# Varying a nanobody against quinol monooxygenase YgiN

The target was quinol monooxygenase YgiN from Actinomycetes.

Target sequence: MSEPVAVSARLFPDPAHLDAAVASVLAAVGGVRAEEGCEQYDPHLADDGSLLIVERWSSREALAAHDTGSAVQVLRDGLEGLMIAPAQVTVAVALD

Starting nanobody, numbered sequentially along the chain: EVQLVESGGGVVQPGGSLRLSCAASGFTISTASLYWYRQAAGIERELIASISTGGSAKYVDSVKGRFTISRDNSENTMYLQMNSLRAEDTGLYYCAALRFDSSEEKYFLYWGQGTLVTVSS

Here is the predicted structure of the unmutated complex.
């Protein structure tokens, strides 16, 4: 039985395009939350203008399916040209 | 009232150096992320350098190694040191600050009016 995984995704939009980056992330939330195994997908705006998405997936398999899915591709397309640095993604297994 | 005022632009030969300043008033820069943008004729304004509240600097590839962004919180001023200037560096240089407005509960990006840098022989 697969253990749940947590994901921390930090996105770094160009501040001149912050509103568009936020809109793209918010537009994707419903589709991502509907994916099999998505337990949490919560975007946040940090004090420095970066975005933090807090995620939980029921298994690594569910996360892998998300990473190749259409919802995340729509998000990646919407963010194209709006970012000033690569995303920082950390995947962690649940300890309890 | 929040203001950002750039200075230090001018005409310089290729290979030369300029130091741009961005003096802030109406807020303290210690709590803001700060940015330099440039705009060449016929091109959209582009981000070239950023510096976080903690002093972490980032650069686009075209200026990396030649330009240095810095902040002096005690003088409420940000700087851009531009070395090894090239003709393609010609343009209007704008500073910007990203600030949280507690009354609107939103982040706003505030802009200076720009300072002109011309690199010509």
């Amino acid at each position: 039985m697969s253990e749940p995984v947590a994901v921390s995704a930090r996105l770094f939009p160009d501040p001149a395009h912050l509103d568009a980056a936020v809109a793209s992330v918010l537009a994707a939330v419903g589709g991502v939350r509907a994916e099999e195994g998505c337990e949490q997908y919560d975007p946040h705006l940090a004090d420095d203008g970066s975005l933090l998405i807090v995620e939980r997936w029921s298994s690594r398999e569910a996360l892998a399916a998300h990473d190749t899915g259409s919802a995340v591709q729509v998000l990646r397309d919407g963010l194209e040209g709006l970012m000033i640095a690569p995303a920082q993604v950390t995947v962690a297994v649940a300890l309890d | 009232e929040v203001q950002l005022v750039e200075s230090g632009g001018g005409v310089v030969q290729p290979g030369g150096s300029l130091r741009l300043s961005c003096a802030a008033s109406g807020f303290t820069i210690s709590t803001a992320s700060l940015y330099w943008y440039r705009q060449a004729a016929g091109i959209e304004r582009e981000l070239i350098a950023s510096i976080s509240t903690g002093g972490s600097a980032k650069y686009v590839d075209s200026v990396k190694g030649r330009f240095t962004i810095s902040r002096d919180n005690s003088e409420n001023t940000m700087y851009l040191q531009m070395n090894s200037l090239r003709a393609e560096d010609t343009g209007l240089y704008y500073c910007a600050a990203l600030r949280f407005d507690s009354s609107e509960e939103k982040y706003f990006l505030y802009w200076g009016q720009g300072t002109l840098v011309t690199v010509s022989s």

All structures and effects described here were computed, and none was measured by experiment.

## L98K

The first change replaced L98, in the nanobody's CDR3 loop, with a positively charged lysine. The starting design could not be placed reliably on the target, so the leucine had no known partners. Next to that design, the L98K variant was predicted to bind worse. Its placement was also uncertain, leaving no contacts to explain the loss, and the starting design remained the current lead.

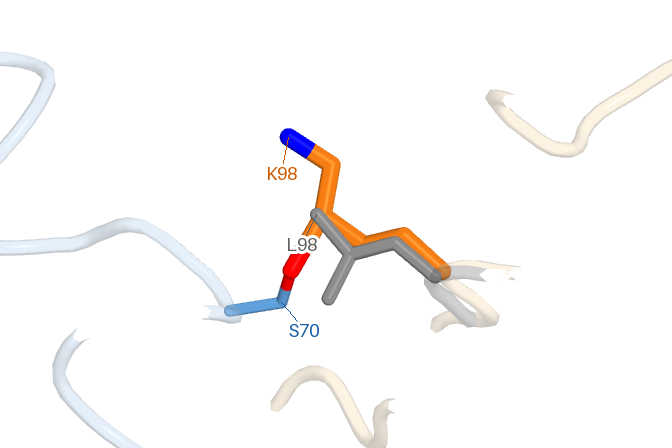
L98K near target S70, with the earlier nanobody overlaid on the variant's pose, the old side chain in gray, the new one in orange and the target in blue. Dashes in these pictures mark polar contacts in a single prediction; a bond that most other predictions lack is treated as absent in the text.

## L109Y

Farther along CDR3, L109, whose contacts were likewise unknown, became a larger, aromatic tyrosine. In this variant, the modelled interaction with the target was weakened. No dependable binding mode emerged to show why, and leucine was retained.

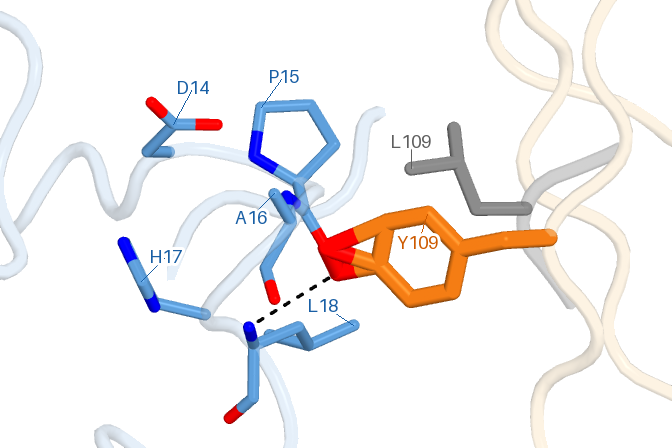
L109Y beside target residues D14, P15, A16, H17 and L18.

## Y35M, Y107F and L109K

This variant exchanged the ring of Y35 in CDR1 for a flexible methionine, removed the hydroxyl of Y107 in CDR3 and put a charge at position 109. None of the old residues had assignable contacts. Once these changes were in the sequence, predicted affinity was lower. The complex was still poorly defined, no single change could be blamed, and all were discarded.

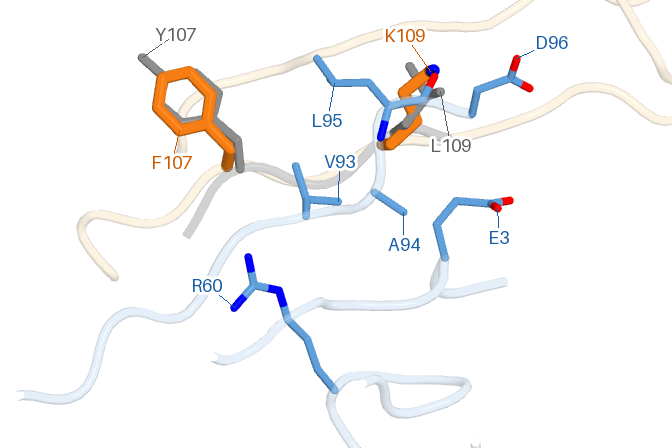
Y107F and L109K near target E3, R60 and V93 to D96, with the earlier nanobody overlaid.

## S33M, Y107F and L109F

Here the small, polar S33 of CDR1 became methionine, while Y107 and L109 both became phenylalanine. The old partners were again unknown. On balance, predicted binding was essentially unaffected.

The variant did, however, adopt a defined position. M33 lay against target D47 and D48, F107 against target L45, and F109 against target P15 and A16. Plausible contacts alone did not amount to an improvement, and the starting design stayed the current lead.

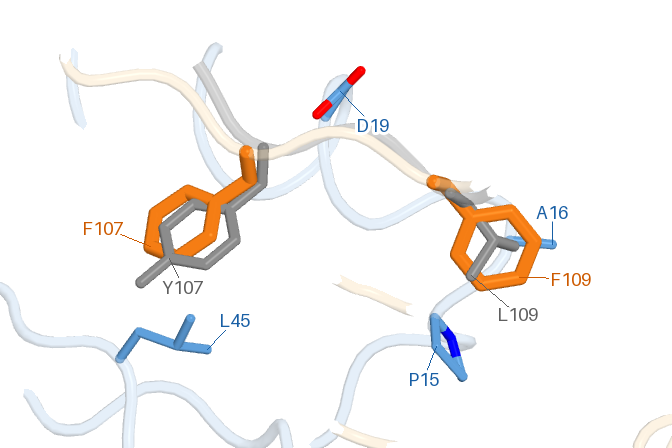
Y107F and L109F with target P15, A16, D19 and L45, with the earlier nanobody overlaid.

## S33Y, Y107I and L109Y

The same positions, still without known partners in the current lead, received tyrosines at 33 and 109 and a branched isoleucine at 107. Compared with the current lead, this variant was expected to bind worse. It could not be placed with confidence and was dropped. L109Y had been unfavorable alone and may have contributed here.

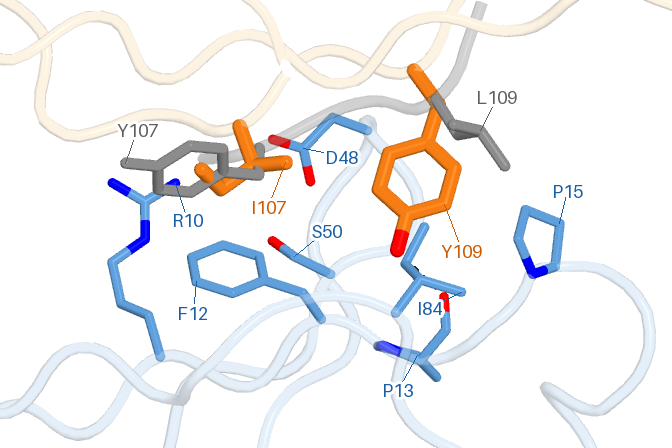
Y107I and L109Y near target R10, F12, P15, D48 and I84, with the earlier nanobody overlaid.

## L98E

Nanobody L98, its surroundings still undefined, was changed to a negatively charged glutamate. In the L98E variant, the computed interaction was weakened, and the change was rejected. There was no reliable structure to interpret, but losses with both lysine and glutamate suggested that the position disfavored charge of either sign.

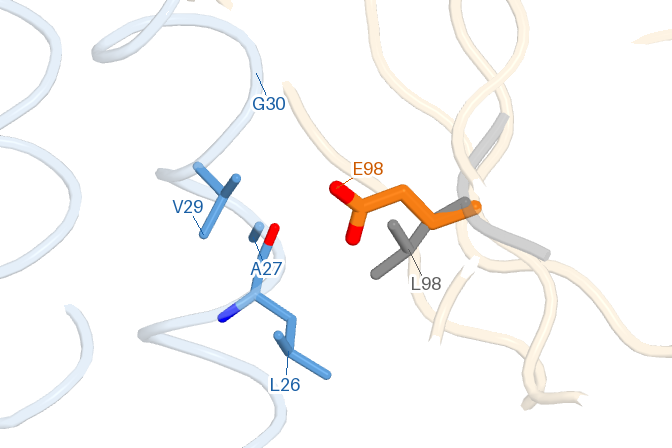
L98E near target L26, A27, V29 and G30, with the earlier nanobody overlaid.

## Y107I

Y107, which had no established contacts, was next changed to isoleucine on its own. With Y107I in the sequence, predicted affinity was higher, and this variant became the current lead.

The nanobody now took up a defined position, with I107 resting on target L45 and D47. An aliphatic side chain is a natural partner for leucine, and burying the two together probably helped to settle the loop in this sequence. The result also implied that S33Y, L109Y or both had masked a useful change in the earlier combination.

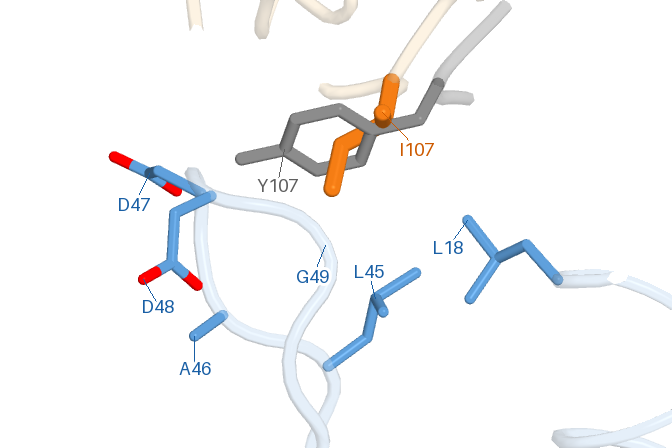
Y107I with target L18 and the stretch from L45 to G49.

## L98F

In the current lead, L98 made only glancing contact with target P15, D48 and G49. Phenylalanine kept the position hydrophobic but added a broad, rigid ring. The net result of L98F was far poorer predicted binding.

The defined binding mode disappeared, and leucine was kept. Taken with the charged replacements, this suggested that the site needed leucine's size and shape as well as its nonpolar character. A residue that touches the target lightly may still have little room to grow.

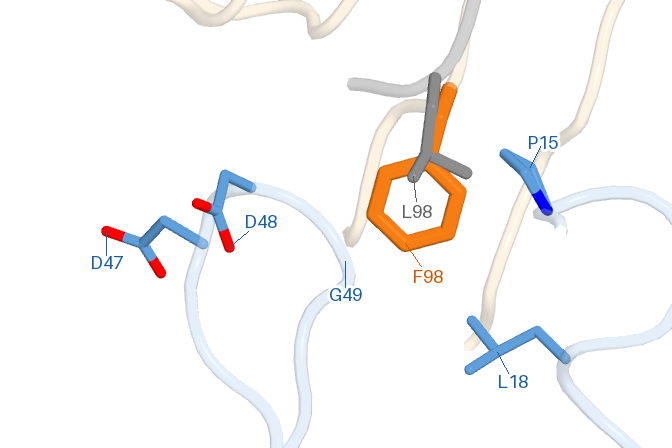
L98F among target P15, L18, D47, D48 and G49.

## S33D, L98G and L109G

S33, which grazed target D48, became aspartate. Glycine replaced both L98, at the edge of target P15, D48 and G49, and L109, which leaned on target P15. Next to the current lead, this variant was predicted to bind far worse.

It had no dependable placement and was set aside. The glycines removed nonpolar surface and probably loosened CDR3, while the aspartate may have been repelled by target D48. These effects could not be separated.

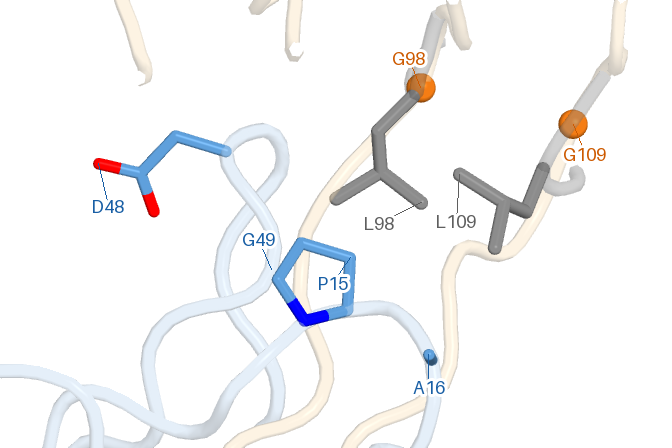
L98G and L109G overlaid on the earlier pose, with target P15, A16, D48 and G49.

## S33K, K58L and F100I

This variant altered all three CDRs. S33 had lightly touched target D48, K58 in CDR2 had just reached target A85, and F100 in CDR3 had lain against target D47. With lysine, leucine and isoleucine in their respective places, the modelled interaction was greatly weakened.

No new contacts could be assigned, so the cause remained unclear, and the current lead was unchanged. A lysine near an acidic patch might have seemed attractive, but complementary charge did not ensure a gain in this combination.

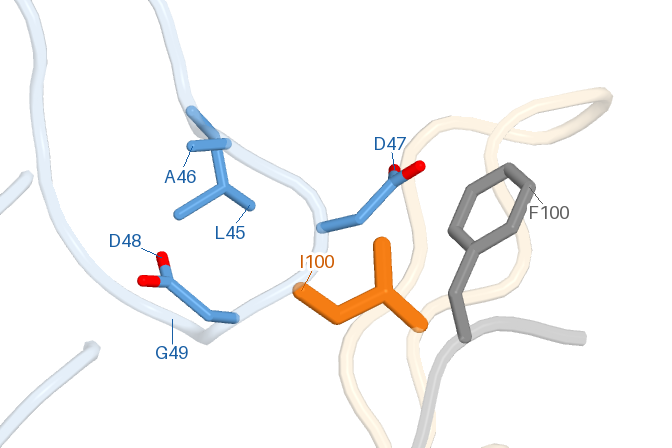
F100I beside target residues L45 to G49.

## S33T, L98D and L109G

S33, on the fringe of target D48, was changed conservatively to threonine. L98 and L109, both neighbors of target P15, became aspartate and glycine. Once these changes were present, expected affinity was much lower.

The variant lost its defined position and was not kept. D98 would have brought a carboxylate close to target D48, and G109 had no side chain to cover the target's proline. Both were plausible causes, although an effect of threonine could not be excluded.

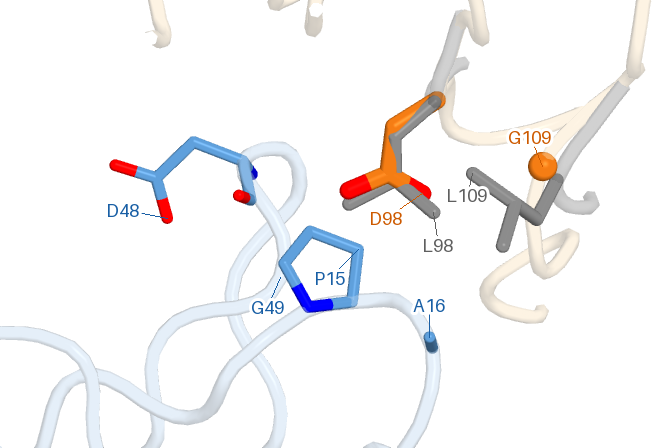
L98D and L109G overlaid on the earlier pose, with target P15, A16, D48 and G49.

## S33N, F100I and I107F

S33, with its marginal contact to target D48, became asparagine. In CDR3, an aromatic and a branched side chain traded places: F100, against target D47, became isoleucine, and I107, against target L45 and D47, became phenylalanine. The overall result was greatly improved predicted binding, and the variant became the current lead.

N33 formed a hydrogen bond to the backbone of target D47 and pressed against D48. I100 contacted target L45 as well as D47. F107 kept the contact with target L45 and extended to the helix bearing L18, D19 and V22, while the unchanged nanobody L98 gained a contact with target L18.

CDR3 thus appeared to cover a broader hydrophobic patch, with N33 providing a polar anchor beside it. The credit belonged to the set, since I100 and F107 had each appeared in other combinations that brought no gain.

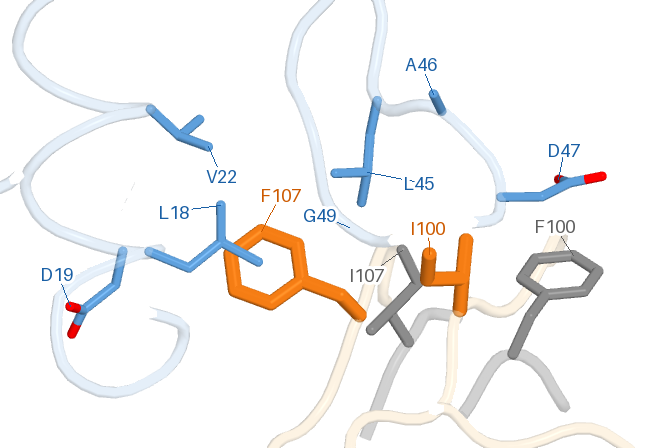
F100I and I107F with target L18, D19, V22, L45 and D47.

## I100N

I100, seated against target L45 and D47, was replaced by asparagine, which is roughly similar in size but polar. Relative to the current lead, the I100N variant was predicted to bind far worse.

The complex was no longer well defined, and isoleucine stayed. This single change isolated the importance of position 100. An amide is costly to withdraw from water, and the side chain of target L45 offers no hydrogen bond in return, which probably accounted for the loss.

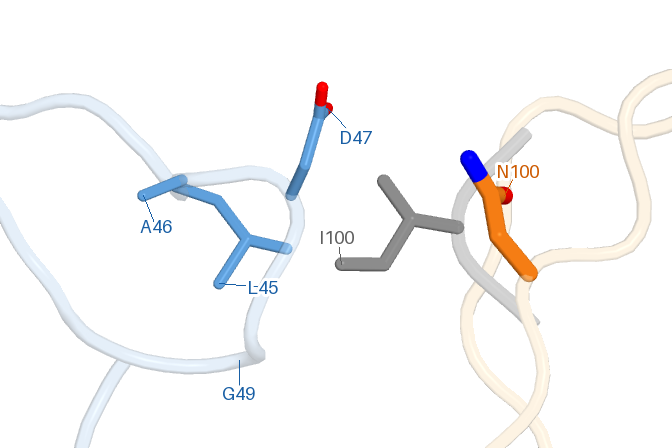
I100N beside target L45, A46, D47 and G49.

## Y35I, I100W and L109M

Y35 and L109, both resting on target P15, became isoleucine and methionine. I100, against target L45 and D47, became a much larger tryptophan. In this variant, the computed interaction was severely weakened.

It could not be positioned reliably and was discarded. Tryptophan may have crowded the interface, or the other changes may have spoiled the fit around the target's proline, a residue that often pairs well with aromatic rings.

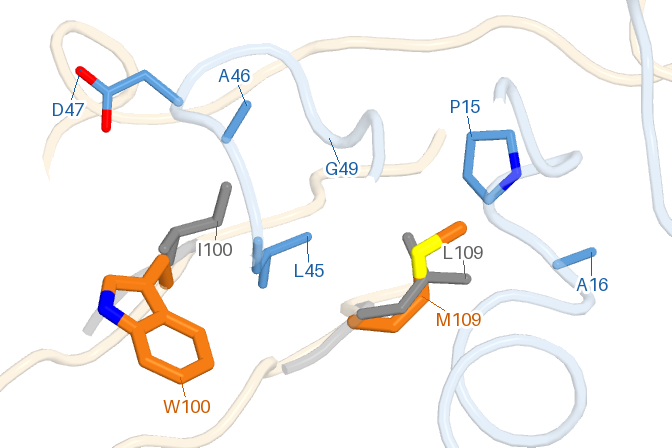
I100W and L109M overlaid on the earlier pose, with target P15, A16, L45 and D47.

## S52N, A57I and F107Y

Two CDR2 residues without persistent target contacts, S52 and A57, became asparagine and isoleucine. F107, which covered target L18, D19, V22 and L45, gained a hydroxyl as tyrosine. With these changes in the sequence, predicted affinity was higher, and all three passed into the current lead.

Y107 preserved the contacts with target L18, V22 and L45 and formed a hydrogen bond to D19. N52 only brushed target D48, and I57 made no lasting contact. The hydrogen bond was the most evident explanation, although F107Y was not tested alone.

Tyrosine was also the original residue at 107, where replacing it had earlier helped. Its value probably depended on the rest of the interface, which now included N33 and I100.

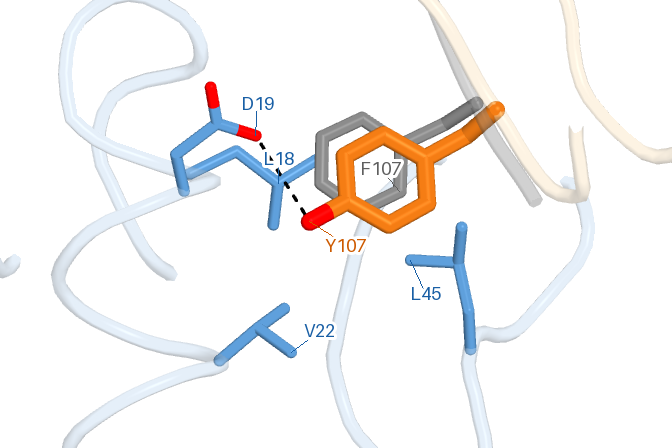
F107Y with target L18, D19, V22 and L45.

## T53I, G54Q and K58M

In CDR2, T53 skimmed target D47, while G54 and K58 had no consistent partners in the current lead. They became isoleucine, glutamine and methionine. Taken together, the changes left predicted binding about the same, and they were not carried forward.

I53 sat more fully against target D47, M58 just reached target I84, and Q54 found no steady partner. These peripheral positions seemed tolerant of change, with little to gain from the added contact.

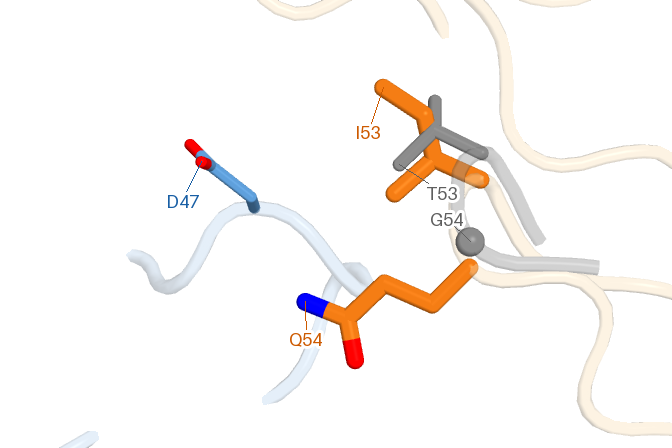
T53I and G54Q near target D47.

## N33S, I57L and I100W

N33, which bonded to the backbone of target D47 and lay against D48, was returned to serine. I57, with no regular contact, became leucine, and I100, against target L45 and D47, became tryptophan. Next to the current lead, this variant was predicted to bind far worse, and it was rejected.

The nanobody sat differently on the target. S33 now formed a hydrogen bond to target D19, W100 touched target L45 but not D47, and L57 still had no stable partner. Loss of the backbone anchor, added bulk at 100, or both probably displaced it.

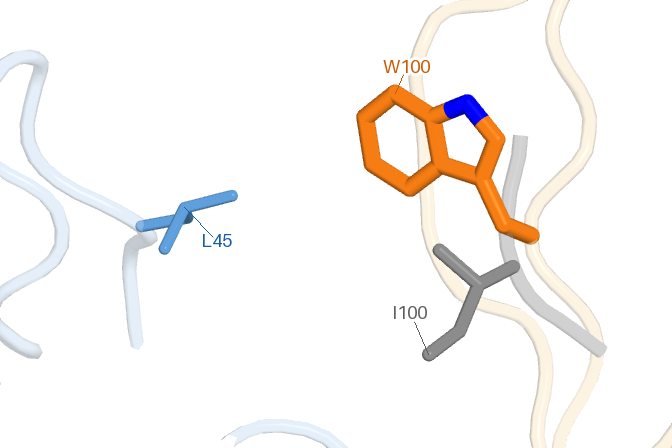
I100W beside target L45, with the earlier nanobody overlaid on the variant's pose.

## The resulting design and the target's preferences

The best design overall was the one produced by S52N, A57I and F107Y. It differed from the start by S33N, S52N, A57I and F100I, had a confidently modelled interface, and was predicted to bind far better.

Final sequence: EVQLVESGGGVVQPGGSLRLSCAASGFTISTANLYWYRQAAGIERELIASINTGGSIKYVDSVKGRFTISRDNSENTMYLQMNSLRAEDTGLYYCAALRIDSSEEKYFLYWGQGTLVTVSS

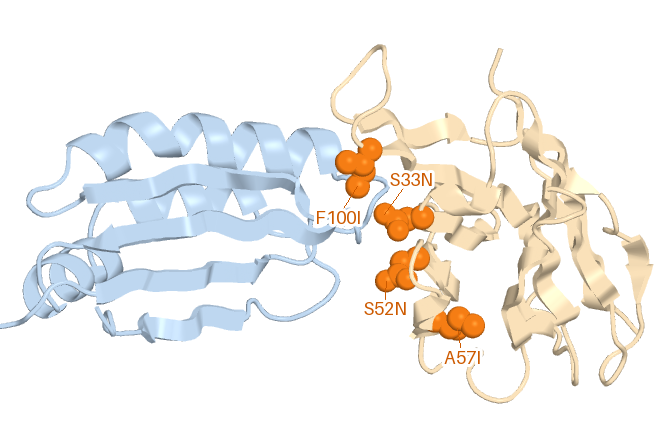
The whole final complex, with the target in pale blue, the nanobody in pale orange and side chains that differ from the start as orange spheres.

The predictions favored a binder that covered the target's hydrophobic L18, V22 and L45 with closely fitting CDR3 side chains: leucine at 98, a compact nonpolar isoleucine at 100 and, alongside these, an aromatic ring at 107. Neutral polar groups suited the acidic residues bordering this patch, with Y107 bonding to target D19 and N33 to the backbone of target D47.

Unchanged residues completed the interface. Nanobody Y35 and L109 lay against target P15. In the framework, Y37 formed hydrogen bonds to target D14 and the backbone of A16, Y37 and W111 rested on target A16, and nanobody L47 met target I84. These framework positions were never varied, and CDR2 contributed little direct contact.

The predictions disfavored charge or an aromatic ring at 98, asparagine at 100 and tyrosine at 109. Less directly, because the evidence came from combined changes, they also argued against charge at 33, loss of the ring at 35, tryptophan at 100 and glycine in place of the CDR3 leucines.